Student: The target is a bacterial transcriptional coactivator p15 (PC4) C-terminal domain-containing protein.

Target sequence: MMNNTATKHEFACNAGKVTEYEVKKHIDTVMVGFRGFSKEVSIVKWNDKNPVFDIRAWRVSDRDGLQYPLRGITFSKEEFIKLREILNSIDVNCIDEYI

Starting nanobody: QWQLVESGGGLVQAGGSLRLSCTASGFTYRIYMMGWYRQTAGNEREWVAFINTRGDTEYADSVKGRFTISRDNAKNTVYLQMNSLKPEDTAVYYCAALVEWYVSQPLIRRWYWGQGTPVTVSS

Folding the sequences together gives this model.
């Protein structure tokens, strides 16, 4: 099935803790970088907490083929609705001088 | 059924050149990038070079300036031109592809690998 080296990898990224997650809904991809890096918008259940909106980097490991969460930020429903309003109010042509 | 088929490996003297190729076929979903890894006995695979669909490239430090990755979109083929080869470049070279996978939810991308093509650089 896989042509890569089968390497068992236990992911631990948050201050040495093993984080369980379940992606309940993938909304869309912001970008795909090299070596399996990507930035995604999703709804994710972290550990035993209720699902939240999530904007986060991810890595598909070239060692074990598994997808790992990197750094990101979570939003409640109300926070995400507000974020959407903020983003929709931005005139992207007016920000070029700062970027 | 998907395939990643490598060719171009062989024996070459130090300072020589080889051109590897890899043709992708049978993938149902989008290929985000293709590239090359290499592996020596007893060691983990190491990344060599990648090219994405826009033609952007990235190289490992150990091969910059000597290796060039390119693609032929019409043939869905990537090439690795390896110049100024050194004995340290001796390895099995594997074609790799990062492919979008659409399973209902969640969206997943996966690495796919060829069978490998051996390269030996003699001193």
């Amino acid at each position: 099935m896989m042509n890569n080296t089968a390497t068992k990898h236990e992911f631990a990224c948050n201050a040495g803790k093993v984080t369980e997650y379940e992606v309940k809904k993938h909304i869309d991809t912001v970008m795909v970088g090299f070596r399996g890096f990507s930035k995604e918008v999703s709804i994710v259940k972290w550990n035993d907490k209720n699902p939240v909106f999530d904007i986060r980097a991810w890595r598909v490991s070239d060692r074990d083929g598994l997808q790992y969460p990197l750094r990101g930020i979570t939003f409640s429903k109300e926070e995400f609705i507000k974020l959407r309003e903020i983003l929709n109010s931005i005139d992207v042509n007016c920000i070029d001088e700062y970027i | 059924q998907w395939q990643l088929v490598e060719s171009g490996g062989g024996l070459v003297q130090a300072g020589g050149s080889l051109r590897l190729s890899c043709t992708a076929s049978g993938f149902t979903y989008r290929i985000y990038m293709m590239g090359w890894y290499r592996q020596t006995a007893g060691n983990e695979r190491e990344w060599v070079a990648f090219i994405n669909t826009r033609g952007d490239t990235e190289y490992a430090d150990s091969v910059k300036g000597r290796f060039t990755i390119s693609r032929d979109n019409a043939k869905n083929t990537v090439y690795l031109q390896m110049n100024s080869l050194k004995p340290e470049d001796t390895a099995v070279y594997y074609c790799a592809a990062l492919v979008e996978w659409y399973v209902s939810q969640p969206l997943i991308r996966r690495w796919y690998w060829g069978q490998g093509t051996p390269v030996t650089v003699s001193s």

All structures and binding outcomes here are computed predictions, not measurements.

The first mutant is W to S at position 111, in the binder's CDR3. The tryptophan rests against target R35, G36, V60 and D62 and hydrogen-bonds to the V60 backbone. Does predicted affinity go up or down?

Tutor: Down. Serine yields no reliable pose, probably because it is too small and polar to cover that patch. The starting design remains the incumbent.

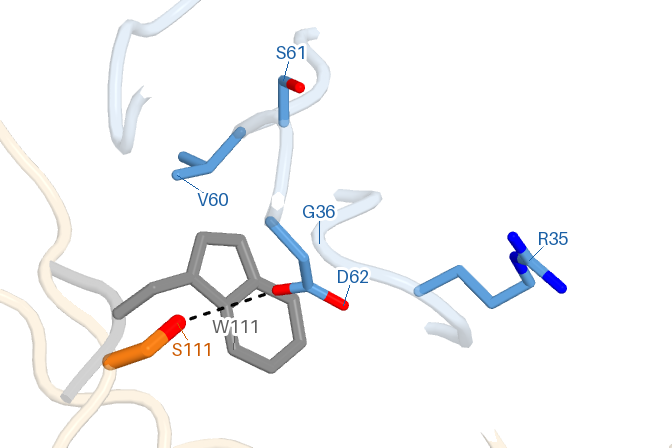
W to S at position 111, with the old side chain gray, the new one orange, and target R35, G36, V60, S61 and D62 blue. Each close-up shows one of several predicted models, with close polar atoms joined by dashes; some don't hold up in repeat predictions, and the text doesn't count them.

Student: Is W to Y at position 111, facing that same patch, a gain or a loss?

Tutor: A predicted wash, so tryptophan stays. The pose shifts, and tyrosine contacts target G36, V60, S61, D62 and G65, hydrogen-bonding to the G36 and G65 backbones. Another large ring seems an adequate stand-in.

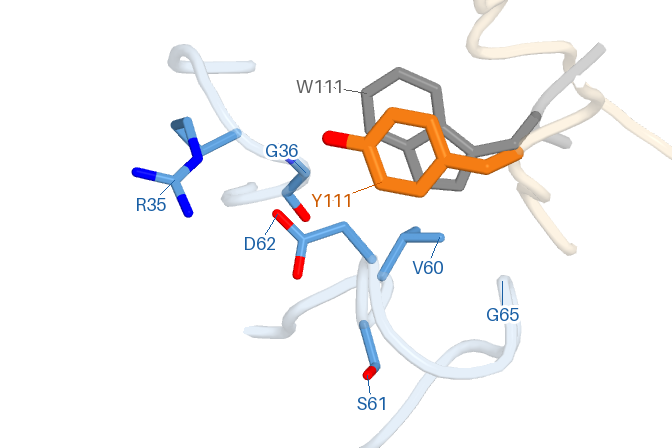
W to Y at position 111, with target R35, G36, V60, S61, D62 and G65.

Student: CDR3's L98 leans on target V60. How does L to Q at position 98 change binding?

Tutor: It leaves modelled binding about as is, and leucine stays. In a shifted pose, glutamine only grazes target V32, G36 and V60. Binder L107 and R109 lose contacts with target H26 and T29 respectively, while binder I108 reaches target H26 and E40, perhaps compensating.

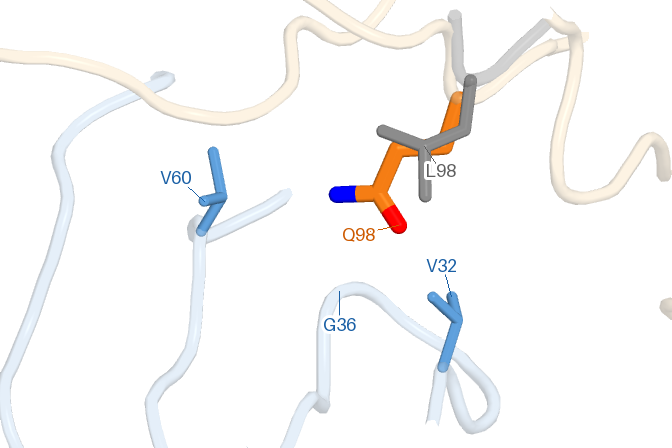
L to Q at position 98, with target V32, G36 and V60.

Student: Back to the tryptophan lying over target R35, G36, V60 and D62. Does W to L at position 111 push affinity up or down?

Tutor: Up, by prediction, making this the incumbent. Leucine touches target G65, and their backbones hydrogen-bond. The binder resettles: its R45 bonds to the backbone of target R63, and its R110 and W113 meet target L66 and D64. The benefit may come from this new seating more than from leucine itself.

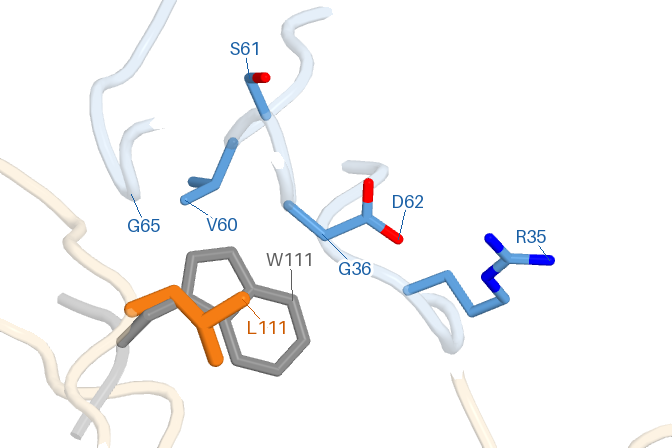
W to L at position 111, with target R35, G36, V60, S61, D62 and G65.

Student: CDR3's V103 has no consistent target contact. Is V to E at position 103 a gain or a loss?

Tutor: Seemingly neither, in the prediction, so valine stays. Glutamate finds no lasting partner either, which probably explains the indifference.

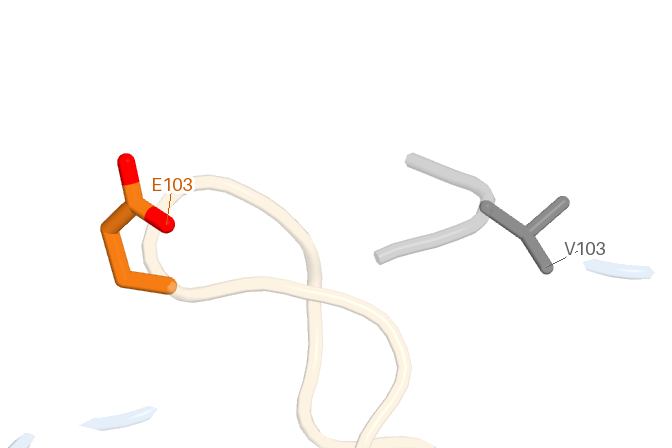
V to E at position 103, with the old binder laid onto the new pose and no target residue close enough to draw.

Student: CDR1's M33 touches target F34, and CDR3's P106 touches target V23. How do M to I at position 33 and P to A at position 106 together change binding?

Tutor: They boost predicted binding greatly, and both join the incumbent. Each position keeps its partner, while binder Y102 now lies against target H26 and hydrogen-bonds to it, and binder Q105 meets target K25. Removing proline may let the loop settle against that strand, or isoleucine may suit F34 better. Neither substitution can take the credit alone.

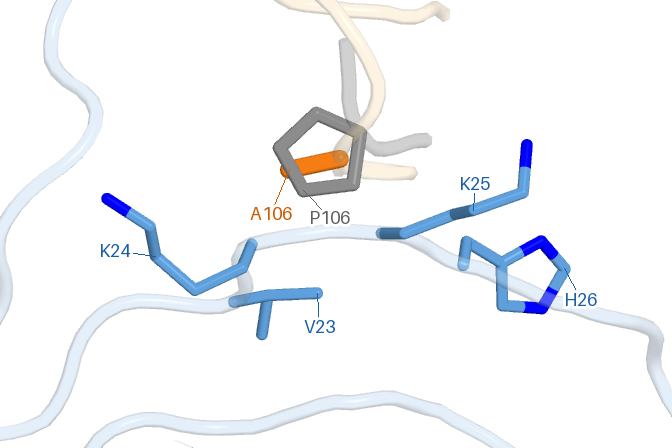
P to A at position 106, with target V23, K24, K25 and H26.

Student: Binder Q105 lies along target K25, hydrogen-bonds to it, and pairs backbones with target H26. Does Q to I at position 105 send affinity up or down?

Tutor: Far down, as modelled, so glutamine stays. Isoleucine keeps the backbone pairing and still touches K25, but cannot hydrogen-bond to it. That suggests the lysine needs a polar partner.

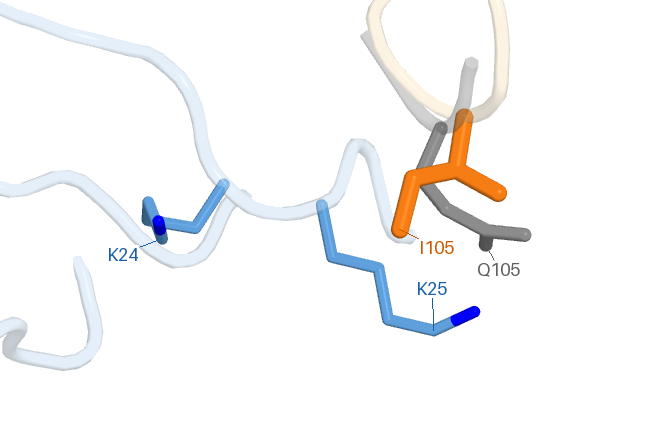
Q to I at position 105, with target K24 and K25.

Student: CDR3's R109 forms a salt bridge with target E40 and hydrogen bonds with target T29 and S38. Is R to Q at position 109 a gain or a loss?

Tutor: A large predicted loss, and the incumbent stands. The mutant cannot be placed with confidence. Glutamine is shorter and uncharged, so it presumably cannot sustain that network.

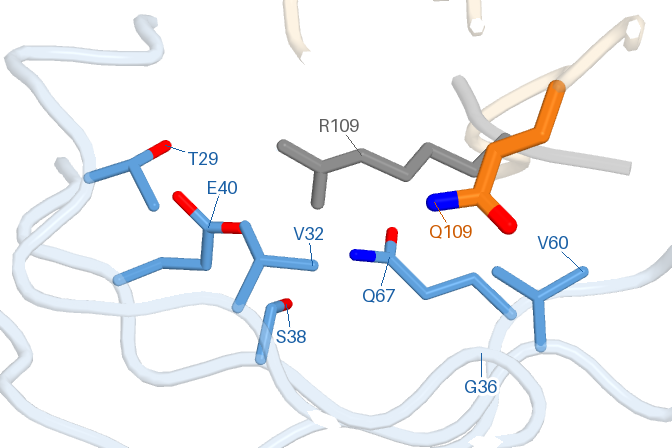
R to Q at position 109, with target residues including T29, S38 and E40.

Student: CDR2's T57 just brushes target F34. What does T to Y at position 57 do to binding?

Tutor: It leaves computed binding much as is, so threonine stays. Tyrosine also only skims F34, suggesting that extra bulk here finds little to hold.

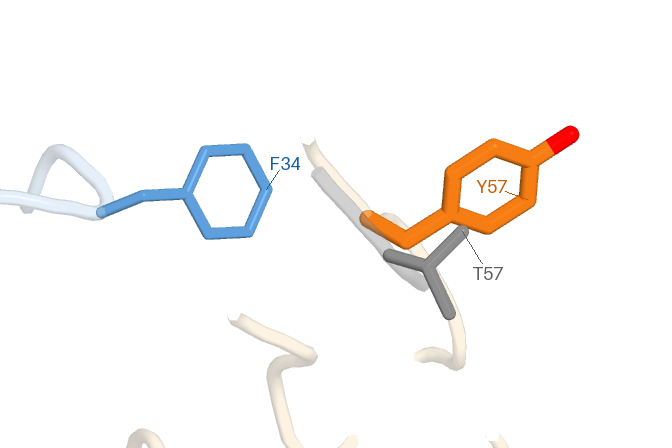
T to Y at position 57, with target F34.

Student: Binder I33 sits against target F34, and CDR3's W101 grazes target N4. Do I to W at position 33 and W to L at position 101 push affinity up or down?

Tutor: Sharply down, by prediction, and neither is kept. The pose moves, W33 meets target V32 instead, and L101 has no stable partner. Binder Y102, R109 and L111 lose contacts with target H26, S38 and D62 respectively. Tryptophan may be too bulky at 33, though the substitutions' effects cannot be separated.

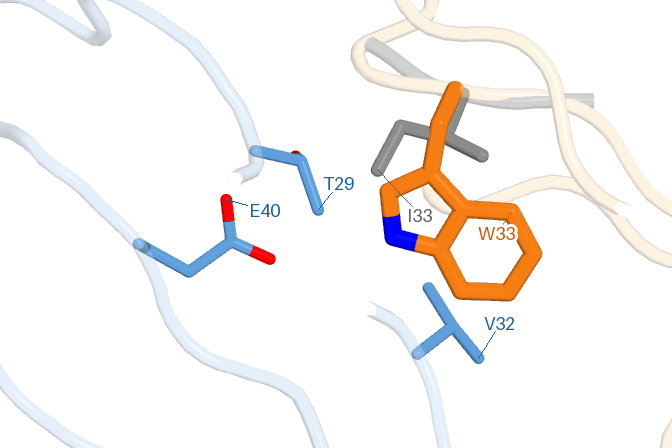
I to W at position 33, with target T29, V32 and E40 and the old binder laid onto the new pose.

Student: CDR2's E58 rests on target F34. Is E to D at position 58 a gain or a loss?

Tutor: A wash, as modelled, so glutamate stays. Aspartate keeps the charge and still reaches F34, so the exact length seems unimportant.

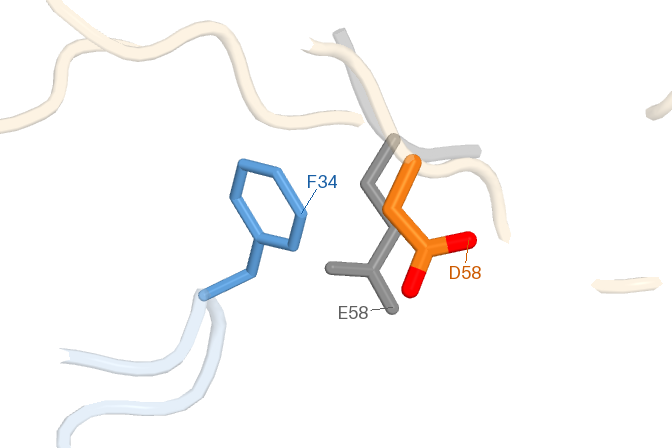
E to D at position 58, with target F34.

Student: In the same loop, D56 scarcely reaches target F34. How does D to T at position 56 change binding?

Tutor: Predicted binding is about unchanged, and aspartate stays. Threonine sits more fully against F34 and binder L98 reaches target G36, but binder R109 loses its bond to target S38. These changes may cancel out.

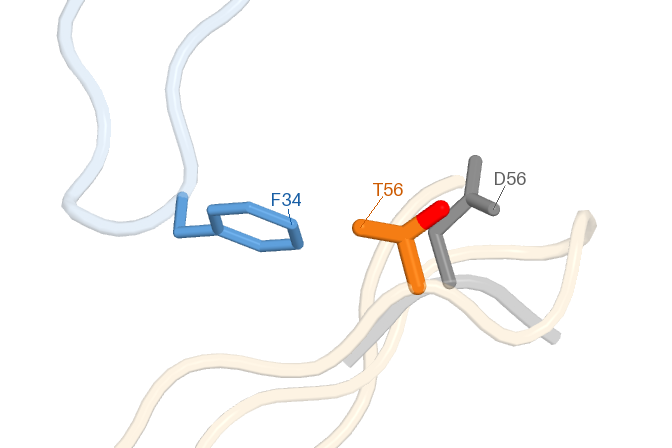
D to T at position 56, with target F34.

Student: Binder L111 now touches target D62 and pairs backbones with target G65. Does L to W at position 111 move affinity up or down?

Tutor: Neither direction, the prediction suggests, so leucine stays. Tryptophan keeps those contacts and regains target R35, G36 and V60, while binder W113 loses target D64. Leucine's earlier advantage apparently depends on the surrounding sequence.

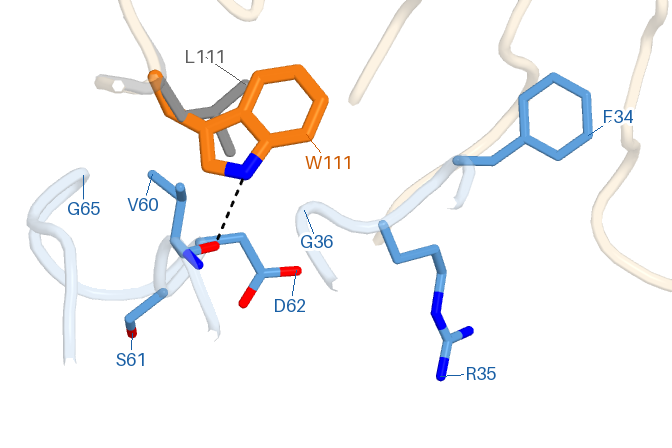
L to W at position 111, with target residues including R35, G36, V60, D62 and G65.

Student: CDR1's Y29 lies against target N4 and hydrogen-bonds to it. Is Y to L at position 29 a gain or a loss?

Tutor: A heavy predicted loss, so tyrosine stays. No trustworthy pose emerges. Leucine lacks both the ring and the hydroxyl, which may help hold N4 or shape CDR1.

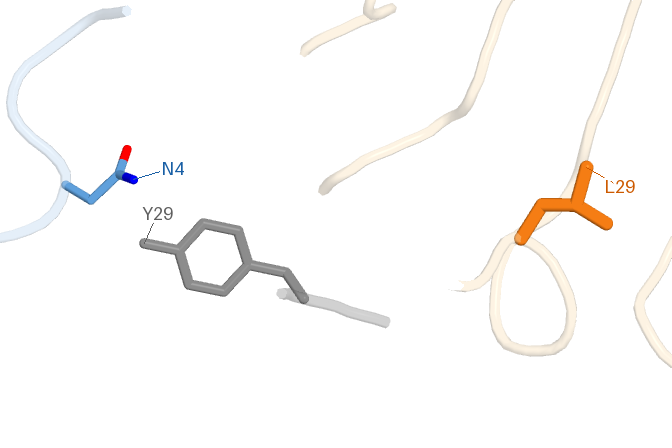
Y to L at position 29, with target N4 and the mutant laid onto the earlier design's pose.

Student: CDR3's Y112 makes no persistent target contact. How does Y to F at position 112 change binding?

Tutor: It leaves expected binding as is, and the incumbent holds. Phenylalanine does not engage the target either, so the hydroxyl appears dispensable.

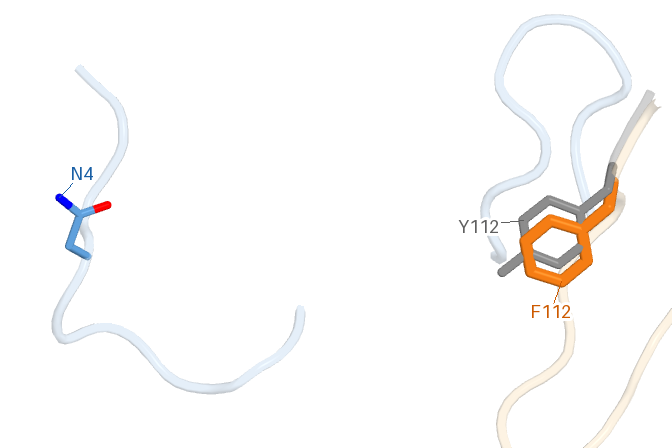
Y to F at position 112, with target N4.

Student: In this incumbent, binder V103 touches target T5 and T7. Does V to E at position 103 now push affinity up or down?

Tutor: Up, as computed, and this becomes the incumbent. Glutamate only brushes T7, while binder L98 gains contact with target G36. Those contacts do not clearly explain the gain. Since the same substitution is neutral earlier, the loop's surroundings probably matter.

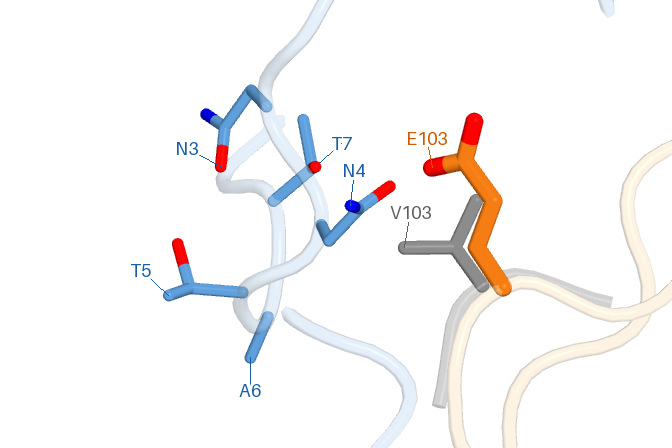
V to E at position 103, with target N3, N4, T5, A6 and T7.

Student: Binder I33 contacts target F34, and binder E103 grazes target T7. Are I to V at position 33 and E to V at position 103 together a gain or a loss?

Tutor: Seemingly a wash in predicted binding, so neither is kept. V33 holds on to F34, and V103 again meets target T5 and T7. The substitutions could offset each other, or both could matter little here.

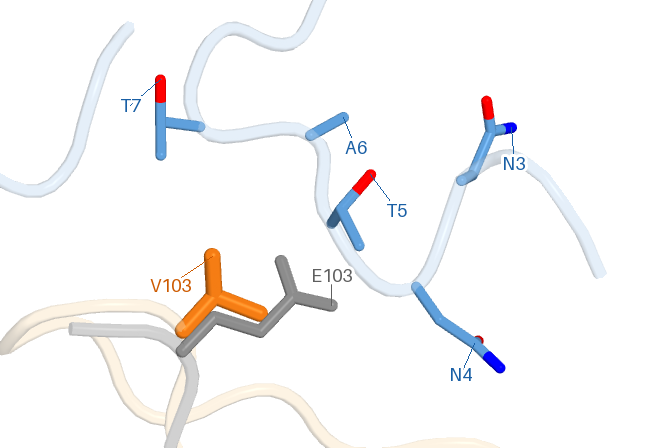
E to V at position 103, with target N3, N4, T5, A6 and T7.

Student: Which design comes out best overall?

Tutor: The incumbent, which is predicted to bind far better than the start and has a confidently modelled interface. It carries M to I at position 33, V to E at position 103, P to A at position 106 and W to L at position 111.

Its sequence: QWQLVESGGGLVQAGGSLRLSCTASGFTYRIYIMGWYRQTAGNEREWVAFINTRGDTEYADSVKGRFTISRDNAKNTVYLQMNSLKPEDTAVYYCAALVEWYESQALIRRLYWGQGTPVTVSS

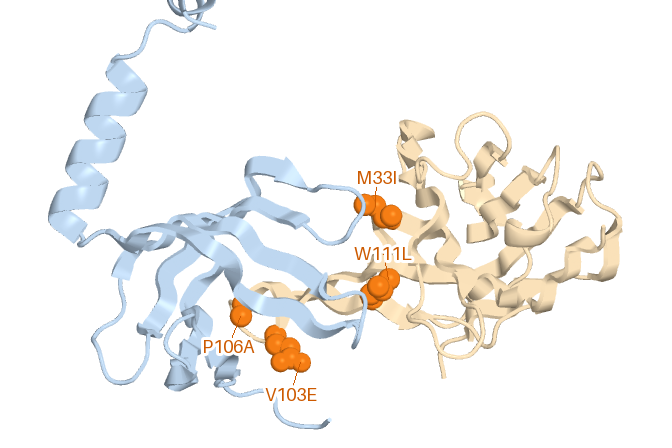
The whole final complex, with the target pale blue, the binder pale orange and side chains that differ from the start as orange spheres.

Student: What does this target want from a binder?

Tutor: The predictions favor polar partners for its strands: arginine at binder position 109 for target E40, T29 and S38, and glutamine at 105 for target K25. They also favor tyrosine at 29, although its contact with target N4 is not a firm part of the final interface.

At binder position 111, near target D62 and G65, they favor a sizeable, largely hydrophobic side chain such as leucine or tryptophan. Isoleucine at 33, against target F34, and alanine at 106, against target V23, are favored as a pair, bringing binder Y102 onto target H26. Glutamate at 103 helps in only one setting. Binder W47 and F50 cover the target's F34 and R35 loop, and binder E44 pairs with target R63, though no mutant tests these.

The substitutions tried at binder positions 56, 57, 58, 98 and 112 make little difference. The predictions argue against serine at 111, isoleucine at 105, glutamine at 109, leucine at 29, and tryptophan at 33 combined with leucine at 101.